Target, a DUF7226 domain-containing protein from Bacillaceae: MLIDVLSIAYNTVSKEEDPNIPFPQADTFDNIIKLLNLLYKGDLNKYKITDHFKFTSRQTDYYTNSAIYLGFVEKRHIEKSVYFTLSEKGYQTFSLPEKEKHLAIIKSIFEHSVFKRAYIEWYEEKFITKDRVVEIMLEEDLRVASDSTLYRRARTIICWIEWINDIENKMINNSSL

Starting minibinder: SVLDKAIEMVKEGKSDEEIFAALEKMEEEGADPDDVQVVEFELDDAIEKGEDKAEQLEKLKNQ

Co-folded model of the target and the binder:
Amino acid sequence: MLIDVLSIAYNTVSKEEDPNIPFPQADTFDNIIKLLNLLYKGDLNKYKITDHFKFTSRQTDYYTNSAIYLGFVEKRHIEKSVYFTLSEKGYQTFSLPEKEKHLAIIKSIFEHSVFKRAYIEWYEEKFITKDRVVEIMLEEDLRVASDSTLYRRARTIICWIEWINDIENKMINNSSL
Amino acid sequence: SVLDKAIEMVKEGKSDEEIFAALEKMEEEGADPDDVQVVEFELDDAIEKGEDKAEQLEKLKNQ
Repeated sequence: MLIDVLSIAYNTVSKEEDPNIPFPQADTFDNIIKLLNLLYKGDLNKYKITDHFKFTSRQTDYYTNSAIYLGFVEKRHIEKSVYFTLSEKGYQTFSLPEKEKHLAIIKSIFEHSVFKRAYIEWYEEKFITKDRVVEIMLEEDLRVASDSTLYRRARTIICWIEWINDIENKMINNSSL
Repeated sequence: SVLDKAIEMVKEGKSDEEIFAALEKMEEEGADPDDVQVVEFELDDAIEKGEDKAEQLEKLKNQ
């Protein structure tokens, strides 16, 4: 049975947003995947992640925050150092075969109502604007400091939806993930 | 460079919305997406923290 992404969206129960976890700002979802694959091999501190990807310090913060937001990464304190580790969910997900892994990641995205709602509307209309994503964000009571910050987060939502669409197309065309 | 243009826009007093729109347009016109993202992320952080945008962007030149 071929699992389609829209079915996953309708069958995923959204969870309540944790106000202590920053809303994602990392637009390039493939970098989140690369980060999680790296952490699957072992825990790393911020400096090692930054050096590996040739990120700025800011990029490392935003990509690790996004992985934490999805529930795949945890910060751990070991002898005054902070390390990033895969959560149990992260390890379980990244031990899966490629197609199942990507579907589990997509499900984790849809546990966040703004992403799920934006995806469903985009799918039905084949299009969604930043303005419409912002309306969804406001209906979901996502609070941000300014209009520019609000639209920046709407761009992240759209970028992640585009990644989901790319993965779905690769599965339909039987292309390498 | 994307960074130099962003610094110029900040110093000219363009709004945050205008600057982010210009950055998106640069990427659409062929600018390296990583160069754009680096600038966007530094601007986002400066705005969130209330820091001087030009000063924070200038620090990127020293990396």

The structures here are computed, and every effect on binding is a prediction drawn from them rather than a measurement.

## Candidate 1

D44→W + D45→Q ranks lower than the starting design. These acids on the binder's third helix form salt bridges with target R152 and R58, respectively, and without them the model cannot place the binder reliably. Lost charge pairing is a plausible cause, though the mutations cannot be judged separately.

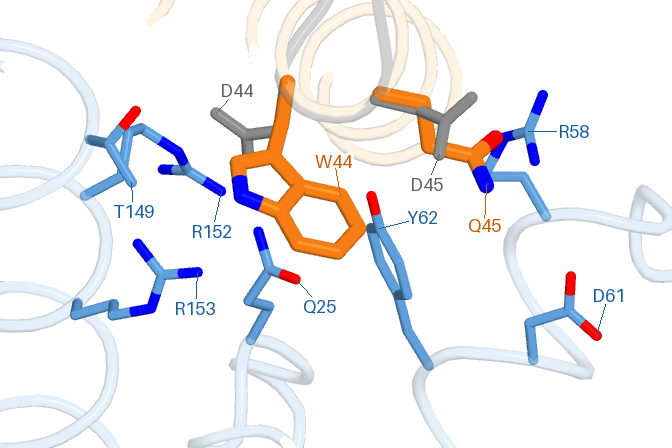
D44→W + D45→Q overlaid on the earlier pose near R58, Y62 and R152, with old side chains gray, new ones orange and target residues blue. Here and below, any dashes link polar atoms that lie close in one sampled model; a bond that most other predictions lack is treated as absent in the text.

## Candidate 2

E27→L + E40→A gives a predicted loss. Binder E27 pairs with target R155, and binder E40 with both R152 and R155. Alanine removes an acid that sits close to the target's own D27, but any relief seems outweighed by the missing salt bridges. The binding mode becomes uncertain.

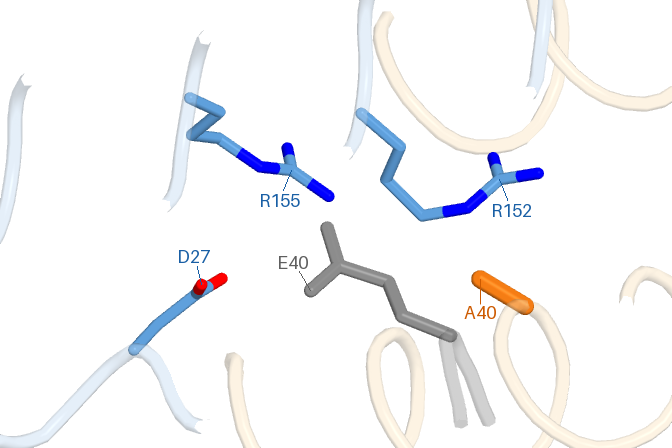
E40→A beside target D27, R152 and R155.

## Candidate 3

F41→M is predicted to weaken binding. The phenylalanine, midway along the third helix, rests against target Q25, Q59 and Y62. Flexible methionine may anchor this version of the binder less well than a rigid ring, but no dependable pose emerges to confirm that.

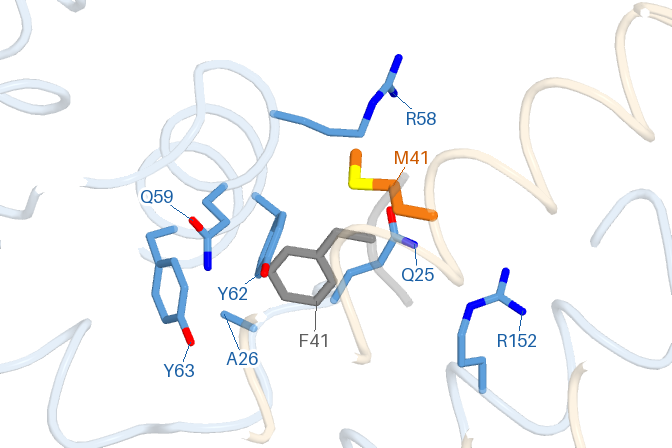
F41→M among target Q25, Q59, Y62 and Y63.

## Candidate 4

E27→L + D44→R ranks far lower and leaves the binder's placement unresolved. The salt bridges these acids make with target R155 and R152 are no longer possible. Position 44 also brings a positive charge toward R152, so repulsion may add to the cost.

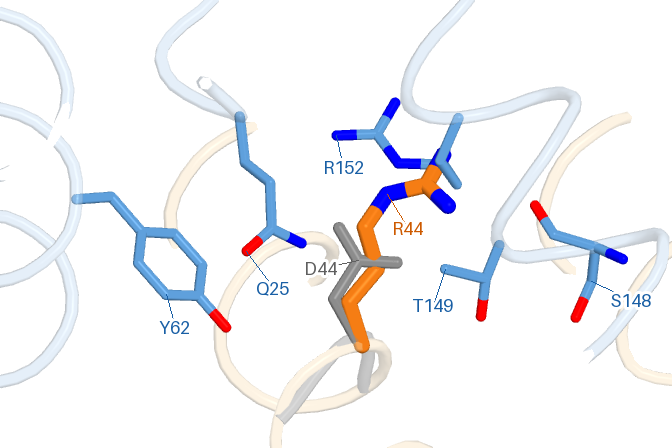
D44→R overlaid on the earlier pose near target Y62, T149 and R152.

## Candidate 5

With F41→D comes a predicted loss and no clear docking arrangement. Aspartate is too short to replace the ring's packing against target Q25, Q59 and Y62, and burying its charge would be costly. The starting design remains the running best.

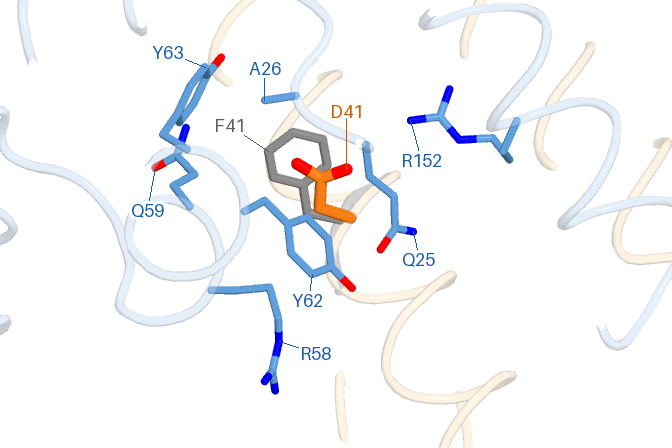
F41→D overlaid on the earlier pose near target Q25, Q59 and Y62.

## Candidate 6

Q37→E brings a large predicted gain and becomes the running best. Like glutamine, the glutamate hydrogen-bonds to target Q59 and Y63 and lies against Y63. Its charge may make it a better acceptor for those bonds. Neighbors on the binder also engage: D34 bonds to Q59, E42 packs against R58, and D44 meets T149.

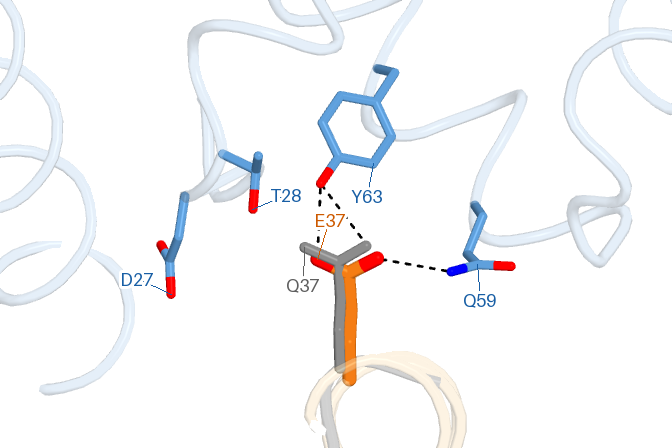
Q37→E with target T28, Q59 and Y63.

## Candidate 7

V38→Y is predicted to weaken binding sharply. Valine fits against target T56 and Q59, whereas tyrosine keeps only T56. Binder D45 gains a hydrogen bond to target Y62, but the D34 bond to Q59 and the E42 packing against R58 disappear. The larger ring probably nudges the helix out of place.

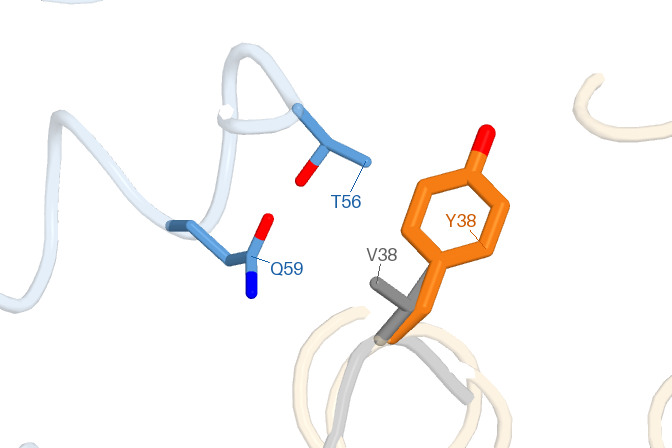
V38→Y next to target T56 and Q59.

## Candidate 8

I47→G ranks lower. Isoleucine, late in the third helix, covers target T149, while glycine only grazes R152. Binder E37 and E48 find new polar contacts, but others go, including the salt bridge from binder E24 to target K130. Glycine likely costs both packing and helix stability.

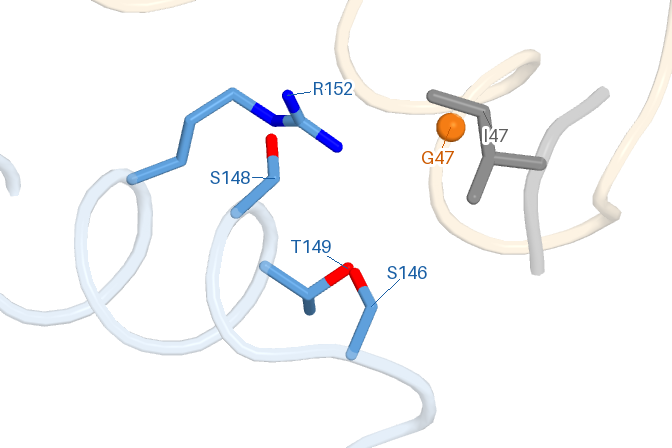
I47→G near target T149 and R152.

## Candidate 9

F41→Y leaves predicted binding essentially unchanged and is not kept. Tyrosine adds hydrogen bonds to the backbone of target Q25 and D27 and stays against Q59 and Y62. It gives up packing with Q25, R58 and Y63, and binder D34 and E42 each lose a contact. The gains and losses appear to cancel.

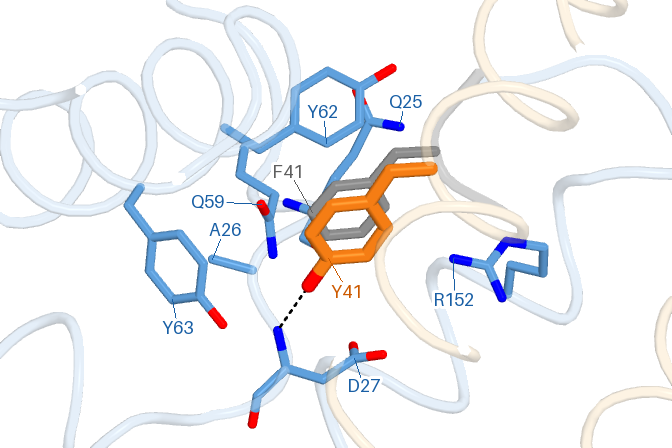
F41→Y with target Q25, D27, Q59 and Y62.

## Candidate 10

A large predicted loss follows E24→R + E37→P, with no trustworthy pose. Arginine reverses a charge on the binder's second helix that pairs with target K130 and R155. Proline cannot make glutamate's hydrogen bonds to Q59 and Y63 and may distort the third helix. Either could be responsible.

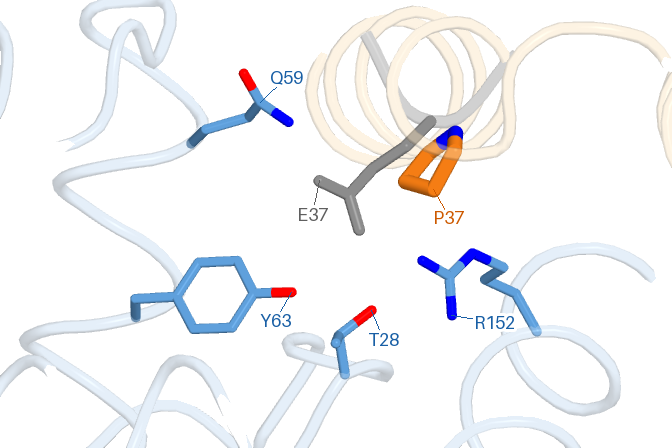
E37→P near target Q59 and Y63.

## Candidate 11

F41→W ranks much lower. Tryptophan retains the ring's packing partners and adds a hydrogen bond to the backbone of target Q25. However, binder E37 loses its bond to Q59 and its packing with Y63, and sits closer to the target's acidic D27. Binder F20 also leaves R152. The extra bulk seems to unsettle useful contacts around it.

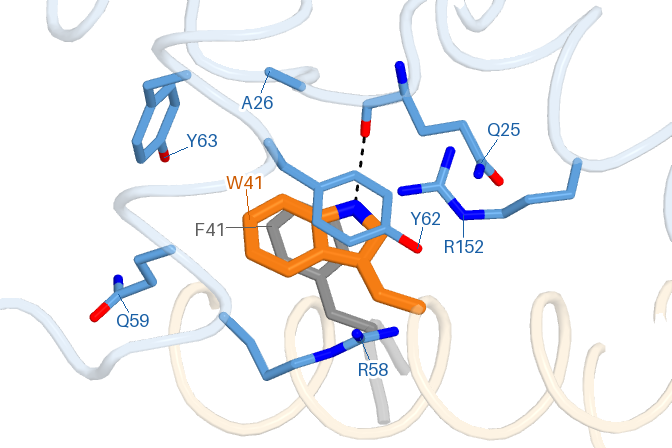
F41→W among target Q25, Q59, Y62 and Y63.

## Candidate 12

D44→L produces a steep predicted loss. In the running best, this aspartate hydrogen-bonds to target Q25, touches T149 and forms a salt bridge with R153. Leucine can supply neither polar interaction, and the model finds no convincing fit. This single mutation suggests that the acid itself matters.

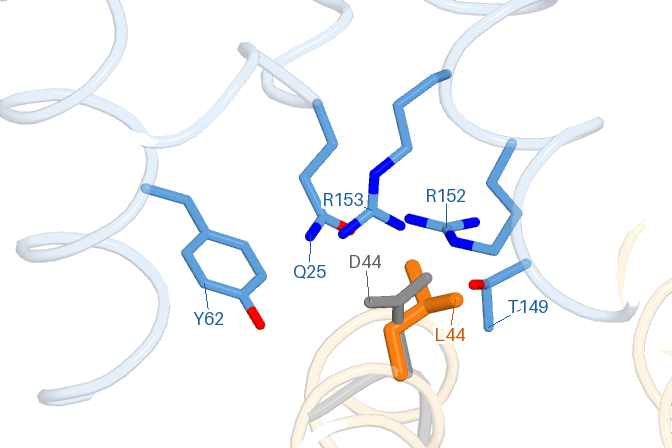
D44→L overlaid on the earlier pose near target Q25, T149 and R153.

## Candidate 13

D45→M is predicted to weaken binding. Methionine packs against target R58 and Y62 but forfeits the salt bridge to R58. Binder D44 loses T149, and binder E48 loses a hydrogen bond to the backbone of S146. Added nonpolar contact apparently does not repay the lost charge pair.

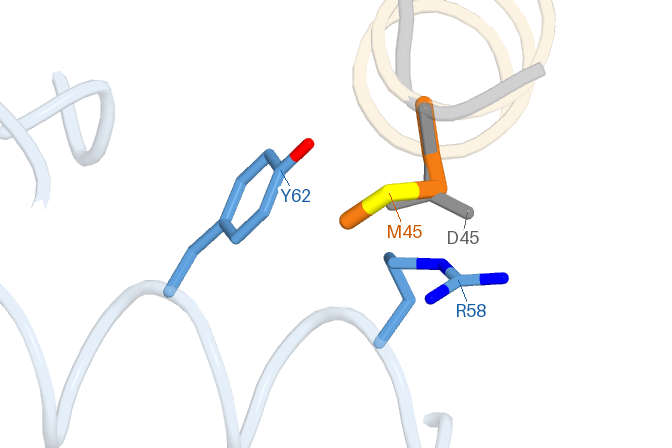
D45→M beside target R58 and Y62.

## Candidate 14

E37→K ranks far lower, and the complex can no longer be modeled with confidence. Glutamate can accept hydrogen bonds from target Q59 and Y63, whereas lysine can only donate and reaches farther. It also carries positive charge toward an arginine-rich surface, a likely mismatch.

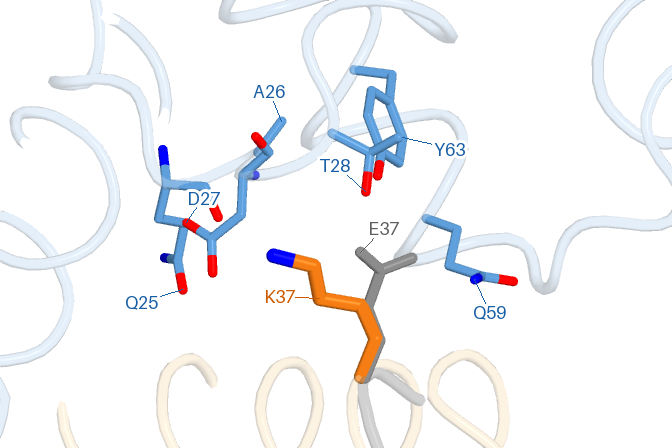
E37→K overlaid on the earlier pose near target D27, Q59 and Y63.

## Candidate 15

E17→F + F41→M yields a predicted gain, and both mutations enter the running best. On the second helix, glutamate touches only target S148, while phenylalanine spreads over D147, S148 and Y151. Methionine keeps Q25, Q59, Y62 and Y63, trading R58 for A26. Binder F20 picks up S148 as D16 lets go of it.

F41→M alone ranked lower earlier, so the new ring at 17 is a tempting explanation. That earlier candidate lacked E37, however, so neither mutation can be credited individually.

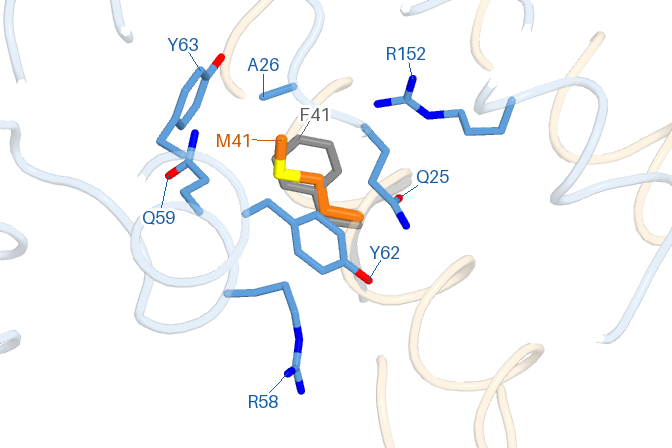
F41→M among target Q25, A26, Q59, Y62 and Y63.

## Candidate 16

L60→S ranks higher and is carried forward. Leucine, on the binder's fourth helix, only brushes target T56, and serine makes no persistent contact. Elsewhere, binder E24 adds a salt bridge to R152, D44 and D45 settle against Y62, and D44 stops packing against Q25. The effect may be indirect, since the contacts at position 60 do not explain it.

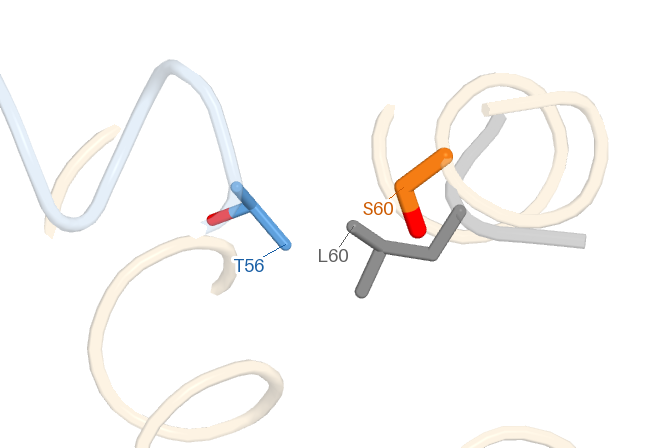
L60→S near target T56.

## The final design

The best design overall carries E17→F + Q37→E + F41→M + L60→S. It ranks far higher than the start and has a confidently modeled interface.

Final sequence: SVLDKAIEMVKEGKSDFEIFAALEKMEEEGADPDDVEVVEMELDDAIEKGEDKAEQLEKSKNQ

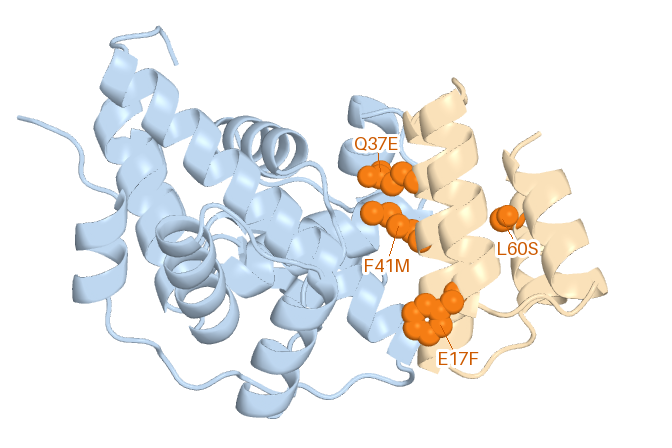
The final complex, with the target pale blue, the binder pale orange and the mutated side chains as orange spheres.

## What this target wants

The predictions favor acids facing the target's basic residues: binder E24 and E40 toward R152 and R155, E42 and D45 toward R58, and D44 toward R153. Single mutations support this most directly at 44 and 45. Position 37 favors glutamate, hydrogen-bonded to target Q59 and Y63.

Among these charges, the models favor nonpolar side chains of fitting size. Binder F17 and F20 cover the area around target S148, compact V38 meets T56 and Q59, and I47 rests on T149. Position 41, against Q59 and Y62, accepts phenylalanine or tyrosine, and methionine in the final combination. Serine is preferred to leucine at 60, for unclear reasons.

The predictions argue against making the interface acids positive or hydrophobic, against oversized rings at 38 and 41, against aspartate at 41, and against glycine or proline in the contacting stretch of the third helix.